Substitutions in a nanobody against a single-stranded DNA-binding protein

The target was the single-stranded DNA-binding protein of Acidisarcina polymorpha.

Target sequence: MHSFKNNAHLEGNLGKDAEIKTVNNQQVVNFSIAVHEKWEKNGSTHQRTDWFNIEVWGPMTKFAATLKKGDPVIVEGKLIPRRYKVDEVDHFALSIRANSLRKIDYNQPAVIDEPDDAAPDAEDAPF

Starting nanobody (numbered sequentially along the chain): QVQLVESGGGLVRPGGSLRLSCAASGSSIGLYDVGWYRQAPGKQRELVARIPGGGSTYYADSVKGRFTISRDNAKNAVYLQMNSLKPEDTAVYYCNAVDLFNPELNYWGQGTQVTVSS

All structures and binding changes described here were predicted by computation, and none was confirmed by measurement.

Step 1. With D33A, G55K and L100Y, predicted affinity fell sharply, and the starting design remained the template, the best design so far. Binder Asp33 had hydrogen-bonded to and packed against target Tyr84, which alanine only grazed. Tyr100 kept leucine's contact with target Ala93 but traded Tyr84 for Asn53, while binder Lys55 found no steady partner. Loosening two holds on target Tyr84 plausibly contributed to the loss.

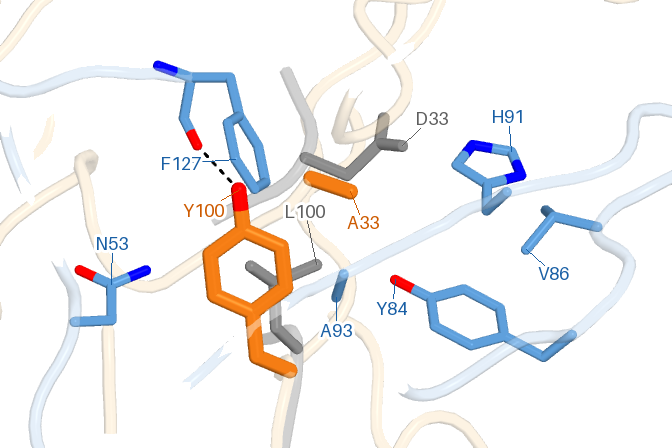
L100Y and D33A, with old side chains gray, new ones orange and target residues, including Asn53, Tyr84 and Ala93, blue. The close-ups each come from a single predicted structure, whose polar contacts are dashed; the text follows the consensus of the predictions, so the two can differ.

Step 2. P52I, L100F and F101W: modelled binding deteriorated greatly versus the template. Binder Pro52 had rested on target His91, Leu100 on target Tyr84 and Ala93, and Phe101 on target Asn30, Glu55 and Arg82. All three replacements were larger, so crowding was possible, but the variant could not be placed reliably on the target.

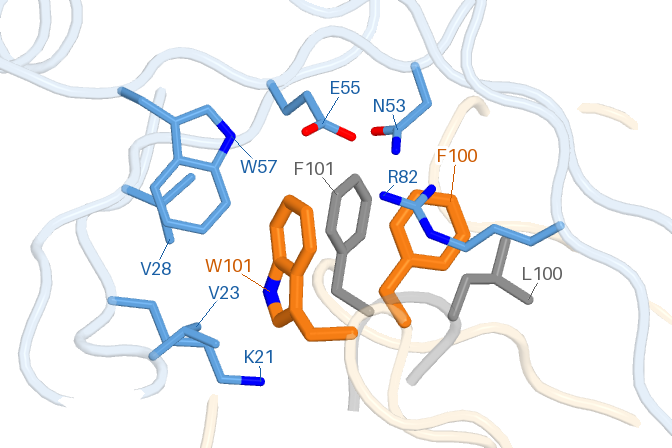
F101W and L100F near target Asn53, Glu55, Trp57 and Arg82.

Step 3. G54S and V98I made the binder inferior to the template in predicted binding. Binder Gly54 had shared a backbone hydrogen bond with target Phe92; serine instead bonded to the backbone of target Leu94 and leaned against that residue. Ile98, like valine, touched target Val86. Although binder Ser28 and Leu31 gained contacts with target Glu19, the pair was dropped, and the contacts did not clearly explain the decline.

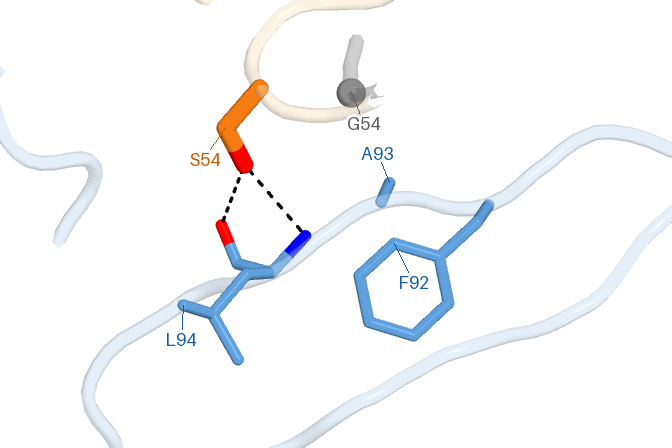
G54S beside target Phe92, Ala93 and Leu94.

Step 4. P52F and Y58E, applied to the template, yielded a much looser binder in the prediction. Binder Pro52 and Tyr58 had lain against target His91 and Val89, respectively, and no dependable arrangement emerged for the variant. The phenyl ring may have fitted poorly in proline's place, and charged glutamate is generally an unsuitable partner for valine.

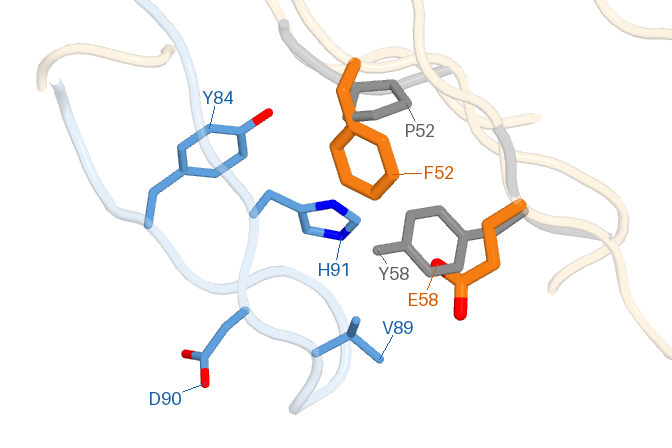
P52F and Y58E, laid onto the template's pose, near target Tyr84, Val89 and His91.

Step 5. Binding was modelled for R50A and P52Q, which hurt it severely. Binder Arg50 had packed against target Val86, and Pro52 against target His91. The new complex was too uncertain to interpret, but alanine removed most of arginine's packing surface, and glutamine put a flexible polar chain in place of a compact ring.

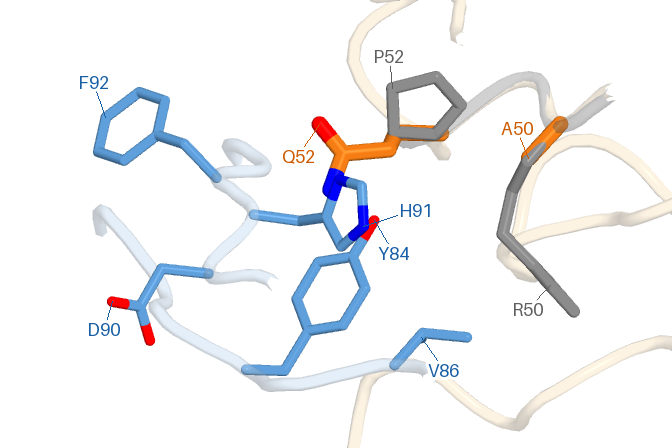
P52Q and R50A, overlaid on the template's pose, near target Tyr84, Val86 and His91.

Step 6. With G54S, V98I and P103L, predicted affinity rose, and all three substitutions entered the template. Binder Ser54 again bonded to the backbone of target Leu94, Ile98 stayed on target Val86, and Leu103 took over proline's contact with target Tyr84. Only P103L distinguished this variant from step 3, so it accounted for the reversal in this background. Leucine may have fitted the aromatic ring better or freed the loop from proline's constraint.

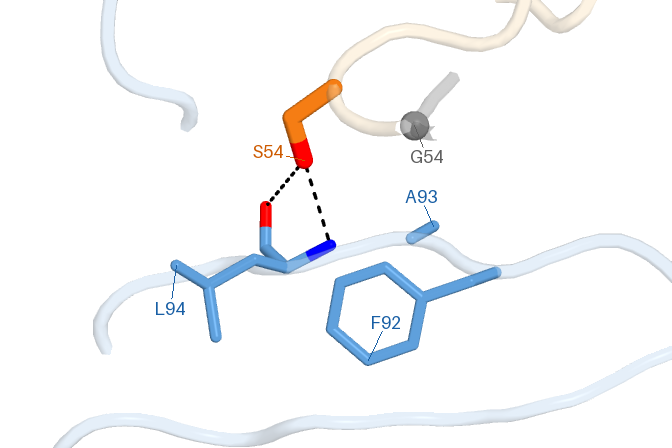
G54S with target Phe92, Ala93 and Leu94.

Step 7. L31R, S54V and L100F: computed binding deteriorated sharply versus the new template, leaving no trustworthy picture of the complex. Binder Leu31 had nestled among target Glu19, Asn30, Phe31 and Asn53, where a long, charged arginine may have fitted badly. Valine also removed the hydroxyl of binder Ser54, and Phe100 added bulk where leucine had met target Tyr84 and Ala93.

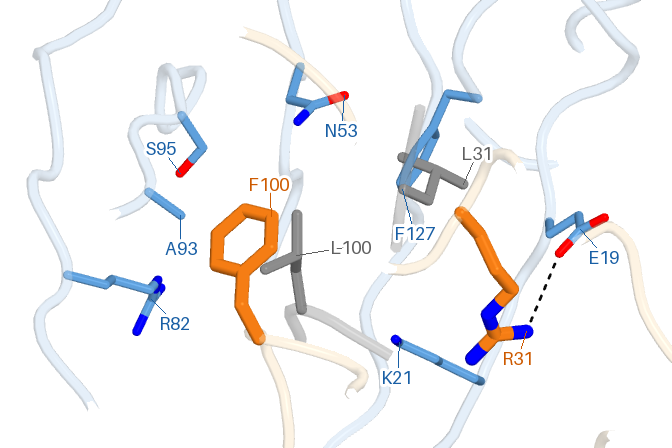
L31R and L100F near target Glu19, Lys21, Asn53 and Ala93.

Step 8. In terms of predicted binding, S27F and Y58I made the binder far inferior to the template. Binder Ser27 had hydrogen-bonded to target Glu19, which phenylalanine, lacking a hydroxyl, merely brushed. Tyr58 had covered target Val89 and His91, whereas isoleucine kept only a glancing contact with the histidine. Either loss could have mattered.

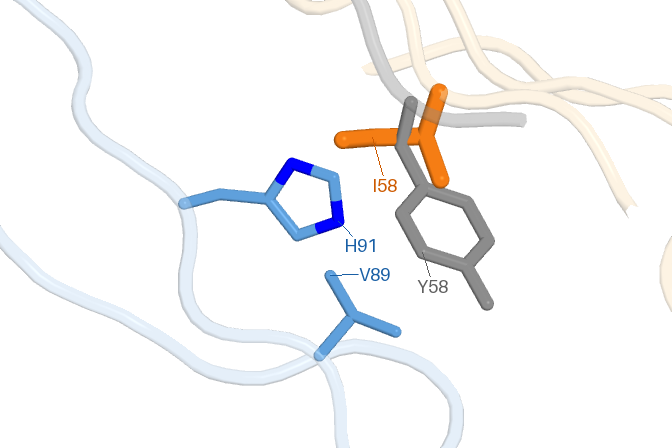
Y58I beside target Val89 and His91.

Step 9. T57P and Y58L yielded a binder predicted to be tighter, and both were carried forward. Binder Leu58 gave up tyrosine's contact with target His91 but, unlike isoleucine, held on to Val89. Neither threonine nor proline at binder position 57 steadily touched the target, so any benefit there was presumably indirect, perhaps a stiffer backbone. Binder Asp99 gained packing against target Lys21, though it also approached the like-charged Glu19. Neither substitution could be credited alone.

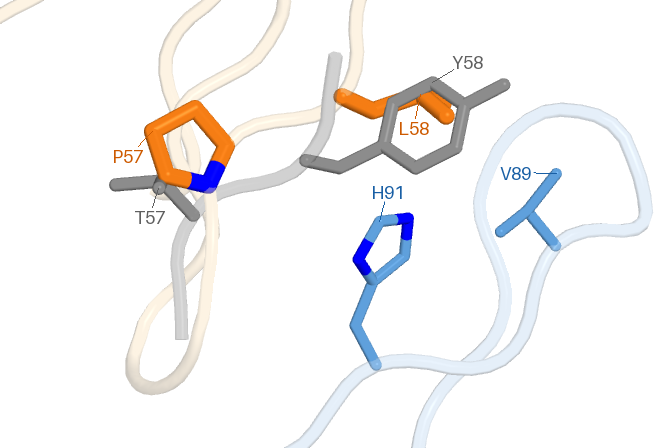
Y58L and T57P with target Val89 and His91.

Step 10. Binding was computed for L31Q and S54I, which hurt it badly. Binder Leu31 had touched target Asn30, Phe31 and Asn53, but glutamine retained only Asn30. In this template, Ser54 rested on target Phe92 and shared a backbone hydrogen bond with it; isoleucine kept both interactions and added target Ala93 and Leu94. Elsewhere, binder Phe101 lost target Arg82. The added packing apparently could not offset the losses.

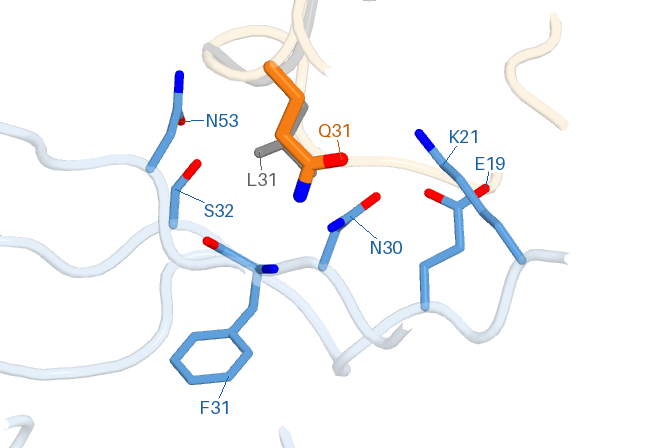
L31Q among target Asn30, Phe31 and Asn53.

Step 11. With D33G, P52G and S54Q, expected affinity fell below the template's. Binder Gly33 lost aspartate's hydrogen bond to target Tyr84, and Gly52 lost proline's packing against target His91. The backbone bond from binder Gly53 to target Tyr84 also disappeared. Gln54 kept target Phe92 and reached Ala93 and Leu94, but the two new glycines removed contact surface and may have made the loops too flexible.

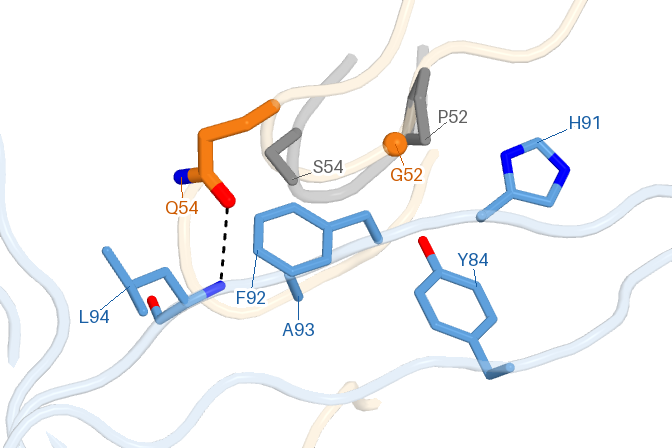
S54Q and P52G near target Tyr84, His91, Phe92 and Leu94.

Step 12. D33Y and F101Q: predicted binding deteriorated greatly versus the template. Binder Asp33 had bonded to target Tyr84, while Phe101 had spread across target Asn30, Asn53, Glu55, Arg82 and Ser95. The variant's placement was unreliable, so crowding by tyrosine and the loss of phenylalanine's broad, flat face remained only possible explanations.

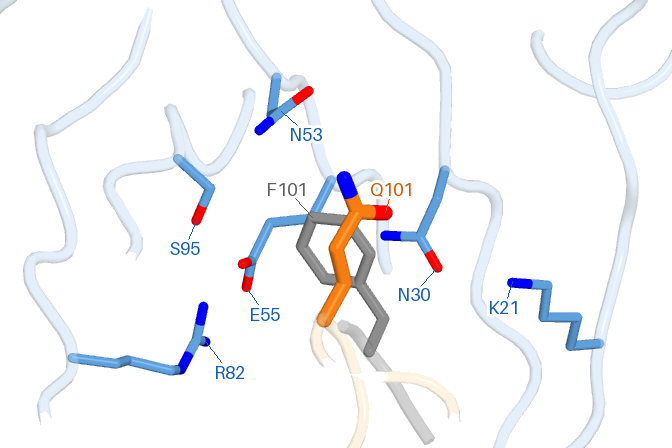
F101Q among target Asn30, Asn53, Glu55, Arg82 and Ser95.

Step 13. G30L and P52T made the binder far inferior to the template in modelled binding. Binder Leu30 kept glycine's backbone hydrogen bond to target Asn53 and added packing against target Ser32 and Trp51, while Thr52 still met target His91. Binder Phe101 lost target Asn53, but the contacts hardly explained so large a drop. Replacing glycine and proline may have disturbed the loops' preferred shapes.

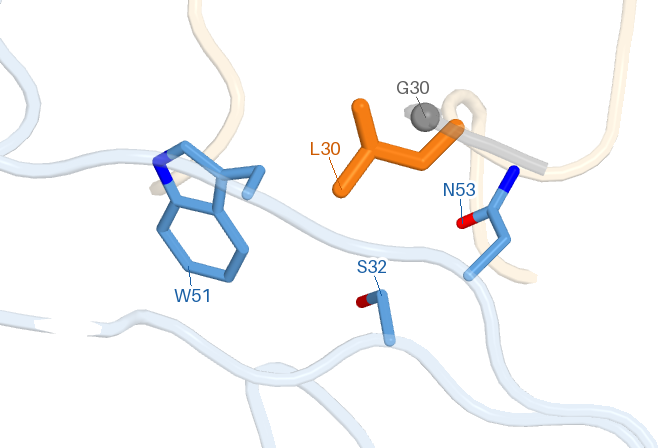
G30L beside target Ser32, Trp51 and Asn53.

Step 14. D33Y and S54M, applied to the template, yielded a far looser predicted binder with no credible binding geometry. Binder Asp33 had held target Tyr84, and Ser54 had lain against target Phe92. Every variant lacking binder Asp33 had fared worse, whether the replacement was small or large, which suggested that its hydrogen bond mattered, although it was never changed alone.

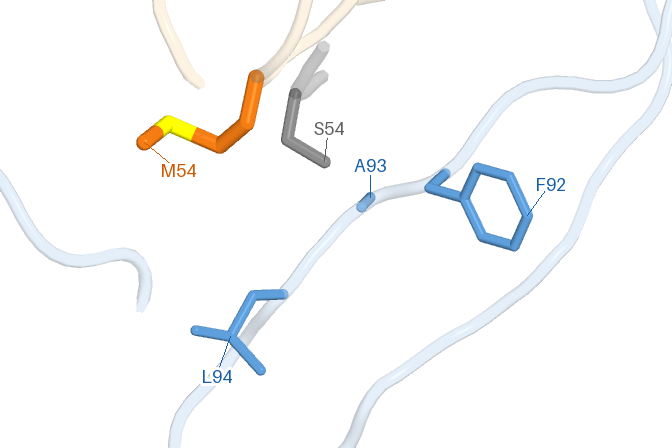
S54M, superimposed on the template's pose, beside target Phe92, Ala93 and Leu94.

Step 15. Binding was predicted for D99G, F101V and L103Y, which hurt it severely. Glycine abolished the salt bridge from binder Asp99 to target Lys21. Val101 only skimmed the surface that phenylalanine had covered, including target Asn30, Glu55 and Arg82. Tyr103 preserved leucine's contact with target Tyr84, and binder Tyr32 gained a hydrogen bond to target Lys21, but these apparently could not replace the lost charge pair and aromatic packing.

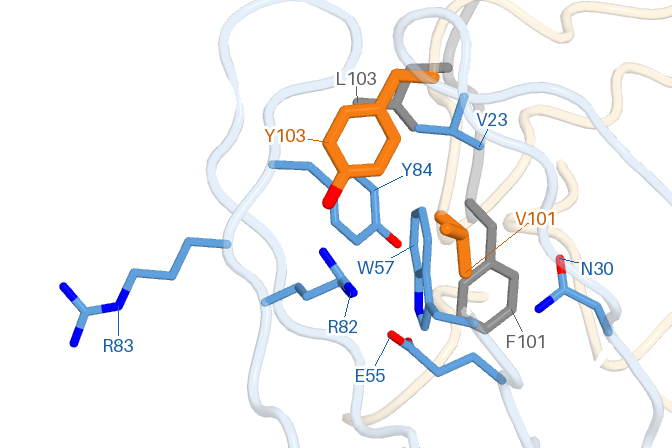
F101V and L103Y near target Asn30, Glu55, Arg82 and Tyr84.

Step 16. With S28G and R50L, computed affinity fell steeply, and the template was retained. Binder Ser28 had touched target Lys16, and Arg50 target Val86; the new contacts could not be assigned with confidence. As in step 5, a large loss accompanied the removal of arginine, hinting that its length or charge was useful, though the accompanying substitutions could have been responsible.

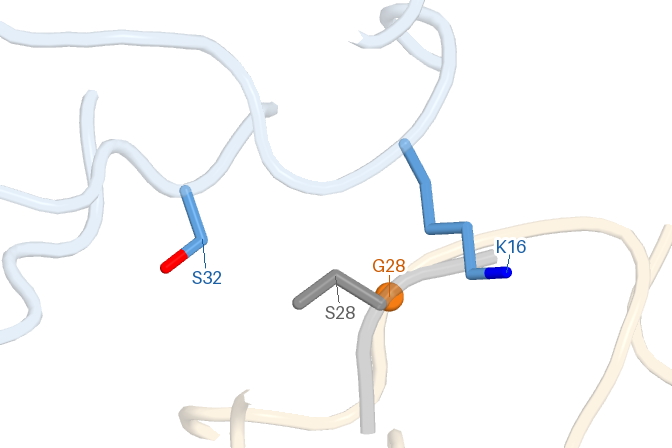
S28G, laid onto the template's pose, near target Lys16 and Ser32.

The best design came from step 9 and carried G54S, T57P, Y58L, V98I and P103L. Its interface was modelled with confidence, and its predicted binding was far better than the starting nanobody's.

Final sequence: QVQLVESGGGLVRPGGSLRLSCAASGSSIGLYDVGWYRQAPGKQRELVARIPGSGSPLYADSVKGRFTISRDNAKNAVYLQMNSLKPEDTAVYYCNAIDLFNLELNYWGQGTQVTVSS

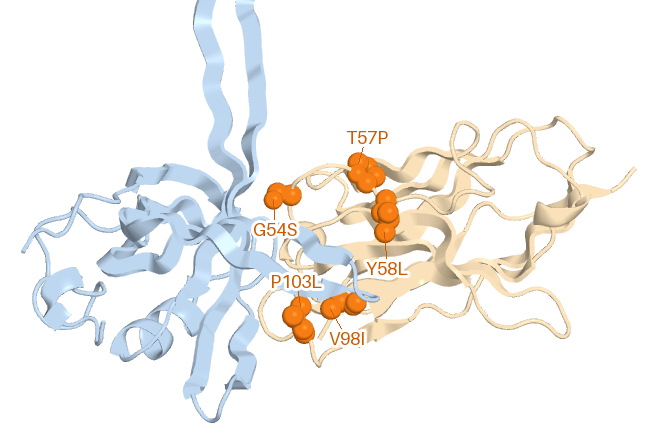
The whole final complex, with the target pale blue, the binder pale orange and side chains that differ from the start as orange spheres.

The predictions favored a binder that surrounded target Tyr84, with hydrogen bonds from Asp33 and the Gly53 backbone and aliphatic packing from Leu100 and Leu103. Only the benefit of binder Leu103 was isolated; the other preferences were inferred from grouped substitutions. Nearby, target Val86 suited binder Arg50 and Ile98, target Val89 suited binder Leu58, and target His91 suited the compact binder Pro52.

Across the rest of the site, the predictions favored binder Leu31 and the aromatic Phe101 against target Asn30 and Asn53, a hydroxyl at binder position 27 for target Glu19, an acid at 99 for target Lys21, and glycine at 30. They argued against replacing binder Asp33 or Pro52, putting polar side chains at 31, or putting aromatic ones at 100. Extra contacts from larger residues at binder positions 30 and 54 never rescued a design that also changed these core residues.